# Fitting a minibinder to a Geminicoccus response regulator

A methionine, with its long, flexible, sulfur-bearing side chain, marks one helical face of a response regulator from Geminicoccus. Leucines, alanines and threonines accompany it, and loops carrying prolines and aspartates lie alongside. This surface is the target of a helical minibinder of 90 residues.

Target sequence, possibly one domain of the protein: MVILVAEDDGLTALAIEMALRTDGHEVLGPTGLVEEALQLAQSRTPDLALVDLELADGGDGIQIARQLHRRYEIPLLFTSASAERARAHVDVAIGLLRKPYDPQLVPRVIAFLSRLAHGELVAAVPRPLELFDPPRGVAALA

Starting binder: QKYDFTPEQIKEVEEILERSRRKFKRRRGRREARRRARRIVALLRRMINFFPSHAGASQRILSMLYEQEEYYEDILAELDDDDDDDRRRR

Predicted starting complex, target first:
């Protein structure tokens, strides 16, 4: 998959990128900036965006998420320390990875979402994923 | 099966690691610094253990991660030594 990573903590972003690339995914970004995220998506439309809701320094994860959803209708997965903040925006996302989580688990979450999108019988929702109901946009991963 | 990091990507990783060290040097209380350093070491260790050892270009990345881990481990050791000196509080 082509995966956009909107994360401004450099080490966290690196950990996610390494895990995804090792599993054969292409990574756009990582970036913590709204305009850069939109430029990356314009240049190459991602299959999925992983969006940190706690971006600093003029970044707003919700703004990135809503712009990506509105313009490209791509599936979104939030990361957040606050489940309340993420659940306020279930209308644009598949679900939430609640912080702290192990970035090494991100490829397993993506594999689960891909199986779900293909209509496979899936096991229990893997940690650290909280799946929204409905998981908005998951069908686009098929 | 795995993609190698380009020289440009390796340089970007190096810059990320340097920025992390500069950001950490910002003034913090001792307890906060220990908590953050422990979290960073745990993250670095996970990356090191996850990354396959057979990937050629990944060896440069792994070397930088090991050096980064050592940097924060040394900080933790210094903070623990300071705590031992401050144990008596009566």

All structures and binding outcomes here are computed, and none has been measured. Each variant is made from the best design so far, the current lead, and compared with it. Mutations are always in the binder.

## 1. Positions 9 and 49

Gln9 to Glu with Asn49 to Asp is predicted to be harmless but no help, so the starting design remains the current lead. On the first helix, Glu9 turns a glancing contact with target Arg21 into a salt bridge. Position 49, on the second helix, has no lasting contact in either form. The new charge pair may barely repay the cost of shedding water.

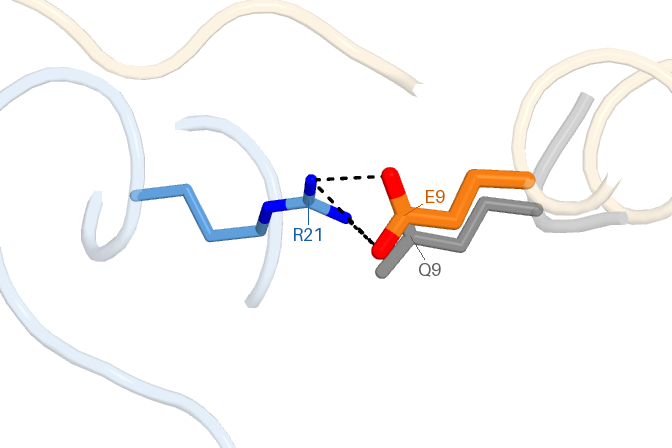
Gln9 to Glu beside target Arg21, with the old side chain in gray, the new one in orange and target residues in blue. Only one of the repeated predictions is pictured each time, with dashes for its possible hydrogen bonds; the text counts only contacts that most of the models share.

## 2. Positions 47 and 50

Met47 to Leu with Phe50 to Ile ranks better and becomes the current lead. Leu47 keeps the methionine's contacts with target Leu14, Ala15 and Met18. Ile50 retains target Ala19 but trades Thr22 and Gln104 for Met18. Binder Tyr3 and Phe5 also settle against Met18, while binder Arg46 loses a backbone hydrogen bond to target Gln104. Compact, branched side chains may fit this nonpolar patch more closely, though neither mutation is tested alone.

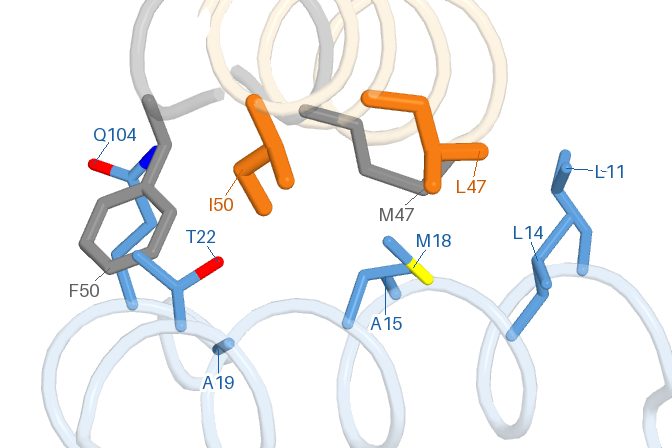
Met47 to Leu and Phe50 to Ile, with target Leu14, Ala15, Met18, Ala19, Thr22 and Gln104.

## 3. Positions 13, 23 and 46

Val13 to Asn, Lys23 to Asn and Arg46 to Thr together underperform in silico and are dropped. Asn13 sets a polar amide against target Leu14, and Asn23 loses the lysine's faint contact with target Asp8 and Asp9. Thr46 still touches target Gln104 but gives up the salt bridge to Asp102. The blame cannot be assigned to any one change.

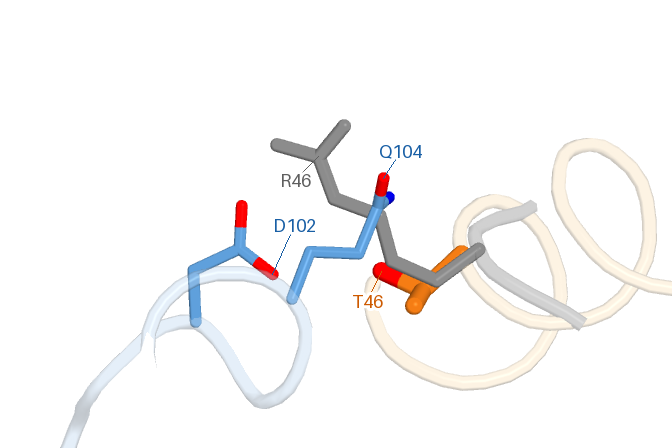
Arg46 to Thr, with target Asp102 and Gln104.

## 4. Position 44

Leu44 to Lys ranks far worse and is rejected. Leu44, on the second helix, rests against target Leu11, whereas the lysine variant cannot be placed reliably on the target. A charge probably disrupts this hydrophobic contact, the binder's own core, or both.

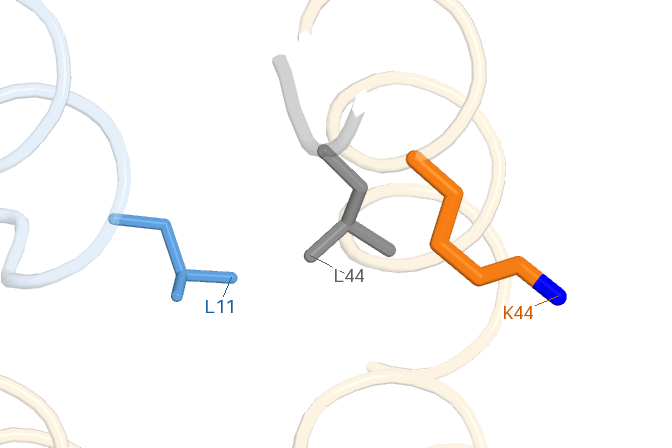
Leu44 to Lys, with target Leu11.

## 5. Position 17

The calculation disfavors Leu17 to Phe, and the leucine stays. On the first helix, Leu17 only grazes target Leu11, while the aromatic ring lies against both Leu11 and Leu14. The added contact does not explain the decline, although a bulky ring could crowd its neighbors.

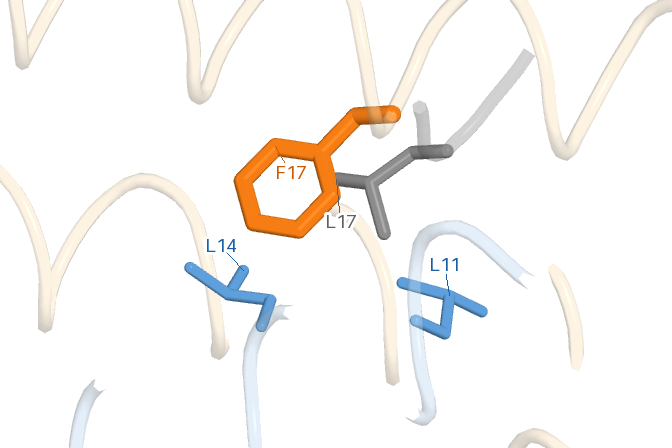
Leu17 to Phe, with target Leu11 and Leu14.

## 6. Positions 20 and 43

Ser20 to Thr with Leu43 to Asn is computed to be unfavorable and is not kept. Position 20 brushes target Leu11 either way. On the second helix, Leu43 spans target Leu11 and Pro103; Asn43 keeps Leu11 and hydrogen-bonds to Thr12, but loses the proline. Binder Ile16 gains target Leu14, and binder His54 loses its hydrogen bond to target Thr22. The new polar bond may be poor compensation for these losses.

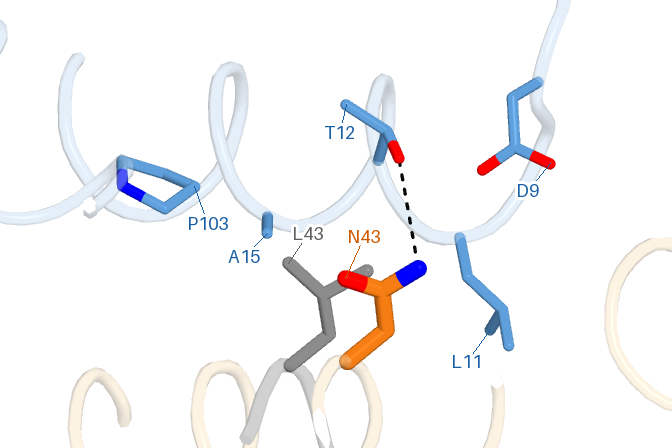
Leu43 to Asn, with target Leu11, Thr12 and Pro103.

## 7. Position 43

Leu43 to Gln is predicted to be very harmful and is discarded. Glutamine hydrogen-bonds to target Asp9 and Thr12 and still meets Leu11, but leaves Pro103. Farther away, binder Tyr3 and Phe5 lose target Met18, and binder Ile50 loses target Ala19. Satisfying the amide seems to unsettle nonpolar packing across the interface.

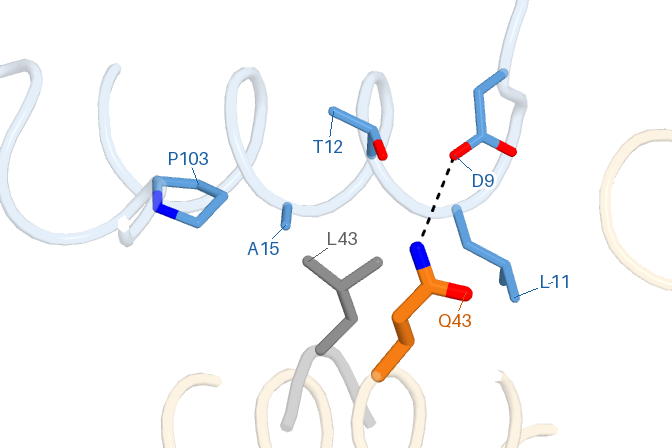
Leu43 to Gln, with target Asp9, Leu11, Thr12 and Pro103.

## 8. Position 13

Val13 to Glu underperforms badly in silico, so the valine is retained. Val13 lies against target Leu14, and with glutamate there the predicted binding arrangement becomes uncertain. A carboxylate is costly to bury beside a leucine, which suggests that this position prefers a nonpolar residue, as the Asn13 variant also hints.

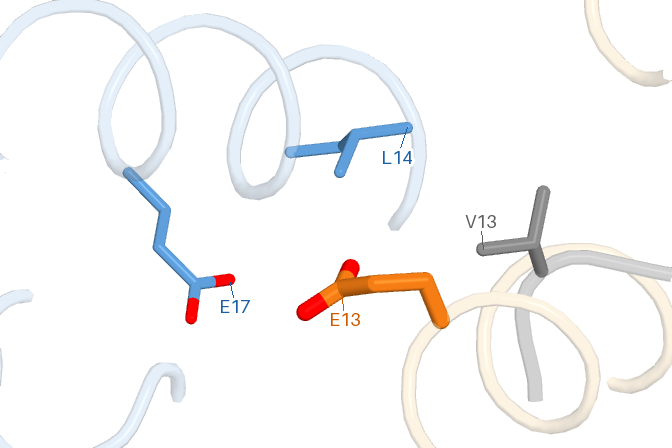
Val13 to Glu, with target Leu14 and Glu17.

## 9. Positions 39 and 54

Arg39 to Ser with His54 to Met ranks worse, leaving the current lead unchanged. Ser39 loses the arginine's light contacts with target Thr12, Pro100 and Tyr101. In the loop after the second helix, His54 touches target Met18 and hydrogen-bonds to Thr22, while Met54 does neither. Binder Tyr3 also leaves Met18. Thinner coverage at both ends of the site is a plausible cause.

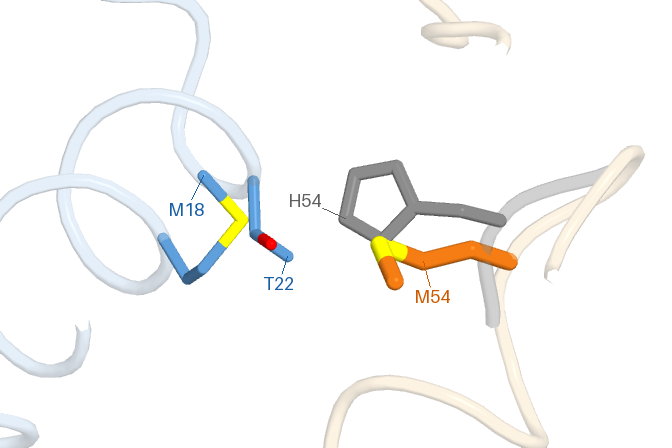
His54 to Met, with target Met18 and Thr22.

## 10. Position 42

Ala42 to Leu is predicted to be helpful and is carried forward as the current lead. The alanine, on the second helix, makes no lasting contact, whereas leucine just reaches target Asp102. Binder Ile16 also gains target Leu14. The longer side chain may begin to fill space beside the target's loop, though so light a contact only partly explains the gain.

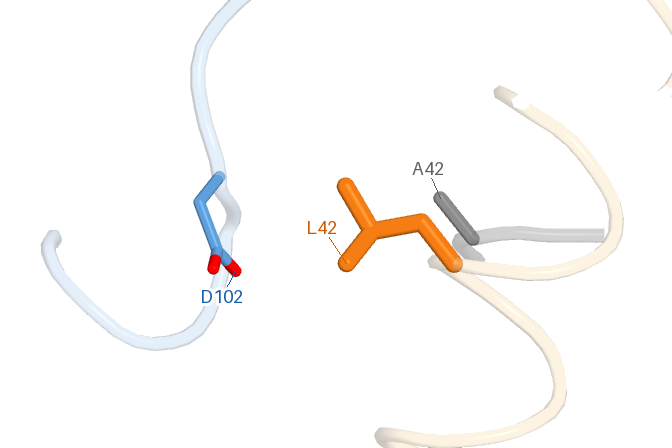
Ala42 to Leu, with target Asp102.

## 11. Positions 39 and 49

Arg39 to Gln with Asn49 to Asp is computed to be neutral and is not adopted. In the current lead, Arg39 hydrogen-bonds to the backbone of target Tyr101; Gln39 merely skims target Thr12. Position 49 stays clear of the target. Binder Arg36 gains a salt bridge to target Asp9, which may offset the lost bond.

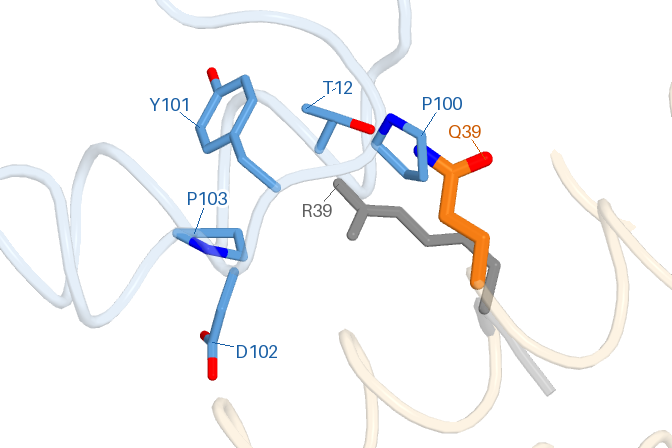
Arg39 to Gln, with target Thr12, Pro100 and Tyr101.

## 12. Positions 43, 49 and 58

Leu43 to Asn, Asn49 to Asp and Ser58 to Asn together are strongly disfavored by the calculation and are dropped. Asn43 again hydrogen-bonds to target Thr12 and loses Pro103. Binder Lys23 loses its salt bridge to target Asp9, and binder Arg39 its bond to the target's Tyr101 backbone. Positions 49 and 58 have no persistent contacts before or after, so suspicion falls on position 43.

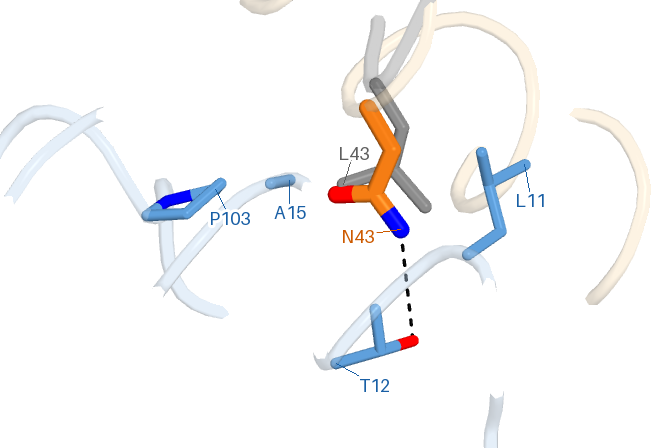
Leu43 to Asn, with target Leu11, Thr12, Ala15 and Pro103.

## 13. Positions 1 and 43

Gln1 to Leu with Leu43 to Phe ranks far worse and is rejected. The binder docks differently: Phe43 meets target Glu17 and Arg21 instead of Leu11, Thr12 and Pro103, and the formerly free first residue touches target Asp8 and Pro30. The ring may be too large for the leucine's niche, although Leu1 could also encourage the move.

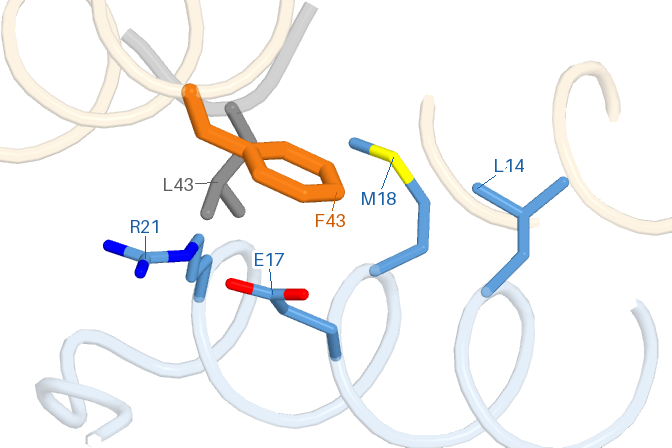
Leu43 to Phe, with the old binder superimposed on the new pose near target Leu14, Glu17, Met18 and Arg21.

## 14. Position 43

Leu43 to Asn alone is computed to be highly unfavorable, and the leucine stays. Asn43 loses target Pro103 and only brushes Asp9, Leu11 and Thr12. Binder Ser20, Arg46 and Ile50 gain contacts with target Leu11, Pro103 and Gln104, respectively, but the polar links made by binder Lys23 and Arg39 disappear again. In this lead, the mutation suffices to cause a large decline, probably by loosening a central hydrophobic contact.

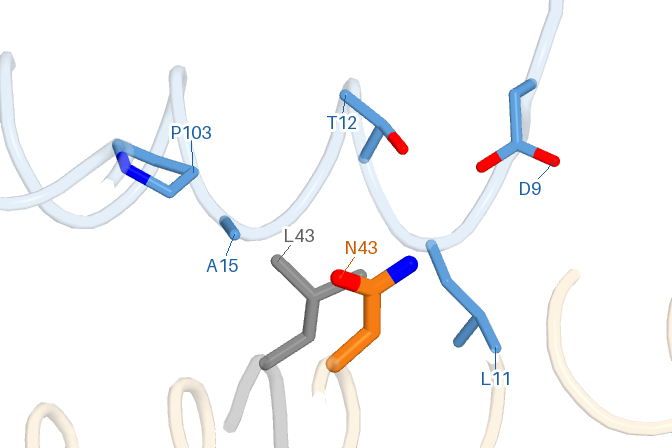
Leu43 to Asn, with target Asp9, Leu11, Thr12 and Pro103.

## 15. Positions 43 and 46

Leu43 to Met with Arg46 to His underperforms in silico and is not kept. Methionine preserves the leucine's contacts with target Leu11, Thr12 and Pro103. His46 keeps a hydrogen bond to target Gln104 but lacks the salt bridge to Asp102, and binder Arg39 loses its bond to the target's Tyr101 backbone. Either the weaker hold on this loop or methionine's flexibility could contribute.

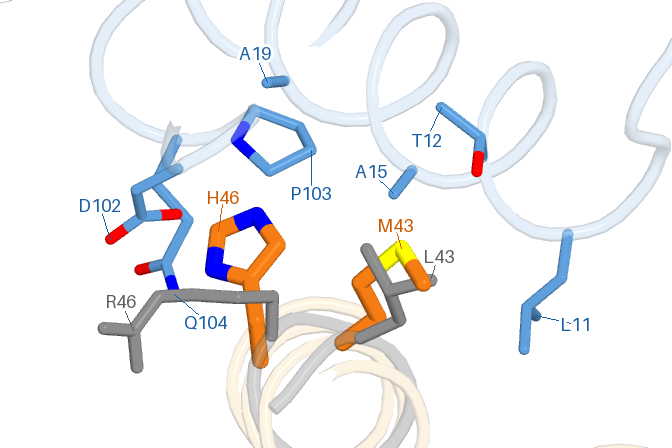
Leu43 to Met and Arg46 to His, with target Leu11, Thr12, Asp102, Pro103 and Gln104.

## 16. Positions 1, 23 and 50

Gln1 to Glu, Lys23 to Ala and Ile50 to Met are together predicted to be very harmful and are discarded. Position 1 remains unengaged, while Ala23 forfeits the salt bridge to target Asp9. Met50 keeps target Met18 and Ala19 and adds Gln104, but binder Leu44 loses target Leu11. The losses around Asp9 and Leu11 may outweigh the methionine's extra reach.

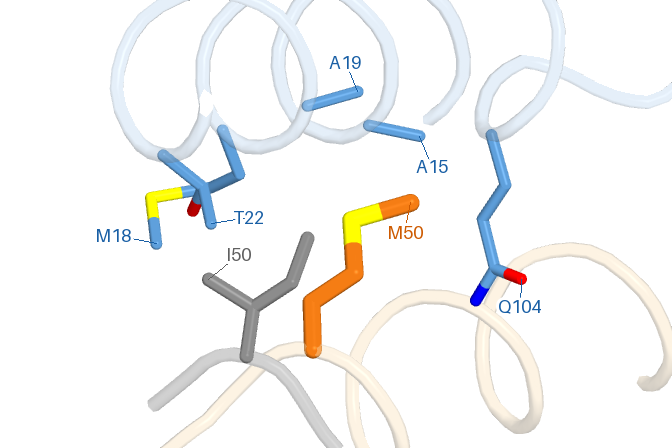
Ile50 to Met, with target Met18, Ala19 and Gln104.

## 17. Positions 1, 39 and 46

Gln1 to Gly, Arg39 to Gln and Arg46 to Ala together outperform the current lead in silico and replace it. Position 1 still makes no lasting contact. Gln39 keeps the hydrogen bond to the target's Tyr101 backbone and adds contact with Pro100. Ala46 gives up the salt bridge to target Asp102 and the hydrogen bond to Gln104, instead nestling against Pro103 and Gln104. Binder Ser20, Arg35 and Arg38 gain target Leu11, Ala81 and Pro100, respectively, while binder Ile16 loses target Leu14 and binder Ile40 loses target Leu11.

Shorter side chains may let the second helix approach the target's loop more closely. Credit belongs to the combination, since Gln39 previously appeared in a neutral variant, and Thr46 and His46 in unfavorable ones.

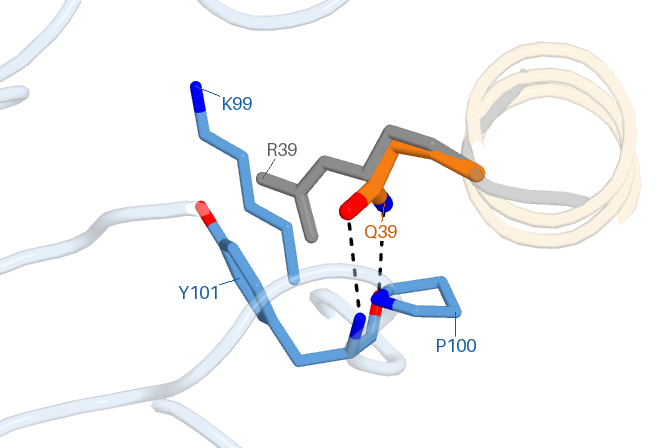
Arg39 to Gln, with the old binder superimposed on the new pose near target Lys99, Pro100 and Tyr101.

## 18. Positions 35, 43 and 83

Arg35 to Leu, Leu43 to Asn and Asp83 to Ala together rank level with the current lead, which is retained. Arg35 rests against target Ala81, whereas Leu35 only skims Ala81, Lys99 and Pro100. Position 83, on the third helix, stays off the target. Asn43 loses target Pro103 but keeps Leu11, Thr12 and Ala15, and hydrogen-bonds to Thr12. Asparagine may be tolerated here because binder Ala46 in this lead also covers the proline, though the accompanying mutations could be compensating.

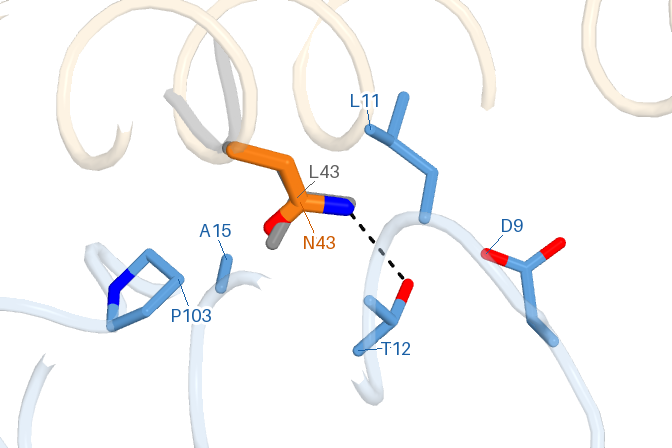
Leu43 to Asn, with target Leu11, Thr12, Ala15 and Pro103.

## The final design

The best design is variant 17, which carries Gln1 to Gly, Arg39 to Gln, Ala42 to Leu, Arg46 to Ala, Met47 to Leu and Phe50 to Ile. It ranks far better than the start, and its interface is predicted with confidence.

Final binder: GKYDFTPEQIKEVEEILERSRRKFKRRRGRREARRRARQIVLLLRALINIFPSHAGASQRILSMLYEQEEYYEDILAELDDDDDDDRRRR

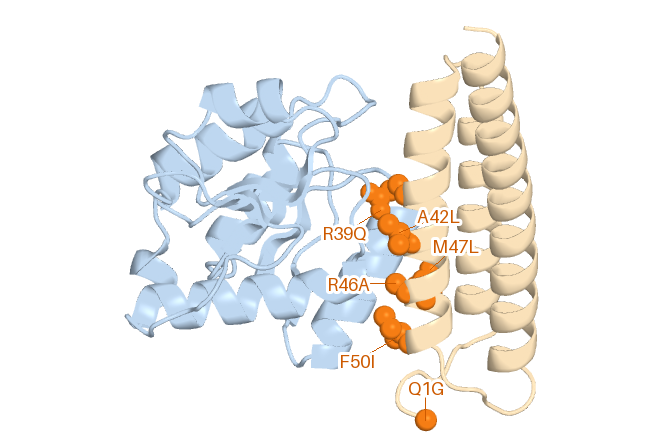
The whole final complex, with the target in pale blue, the binder in pale orange and side chains that differ from the start as orange spheres.

## What this target wants

The predictions favor an interface carried mainly by aliphatic side chains on the binder's second helix. Leu43 spans target Leu11, Thr12, Ala15 and Pro103, and Leu44 adds to the cover on Leu11. Leu47 and Ile50 cover the patch around target Met18, helped by binder Phe51. From the first helix, Ile16 and Ser20 meet target Leu11, and Lys23 pairs with target Asp9.

Along the target's loop, the calculation favors close fit with a few hydrogen bonds. Binder Leu42 lies along target Pro100 to Asp102, Gln39 bonds to the Tyr101 backbone, and Asn49 bonds to target Gln104. In this combination, a small alanine at binder position 46 serves well without a salt bridge.

The predictions argue against glutamate at binder position 13, lysine at 44 and phenylalanine at 17, and probably against phenylalanine at 43. Amides at 43 are disfavored too, apart from asparagine in one variant of the final design. Added hydrogen bonds or salt bridges bring little predicted benefit unless the nonpolar packing survives.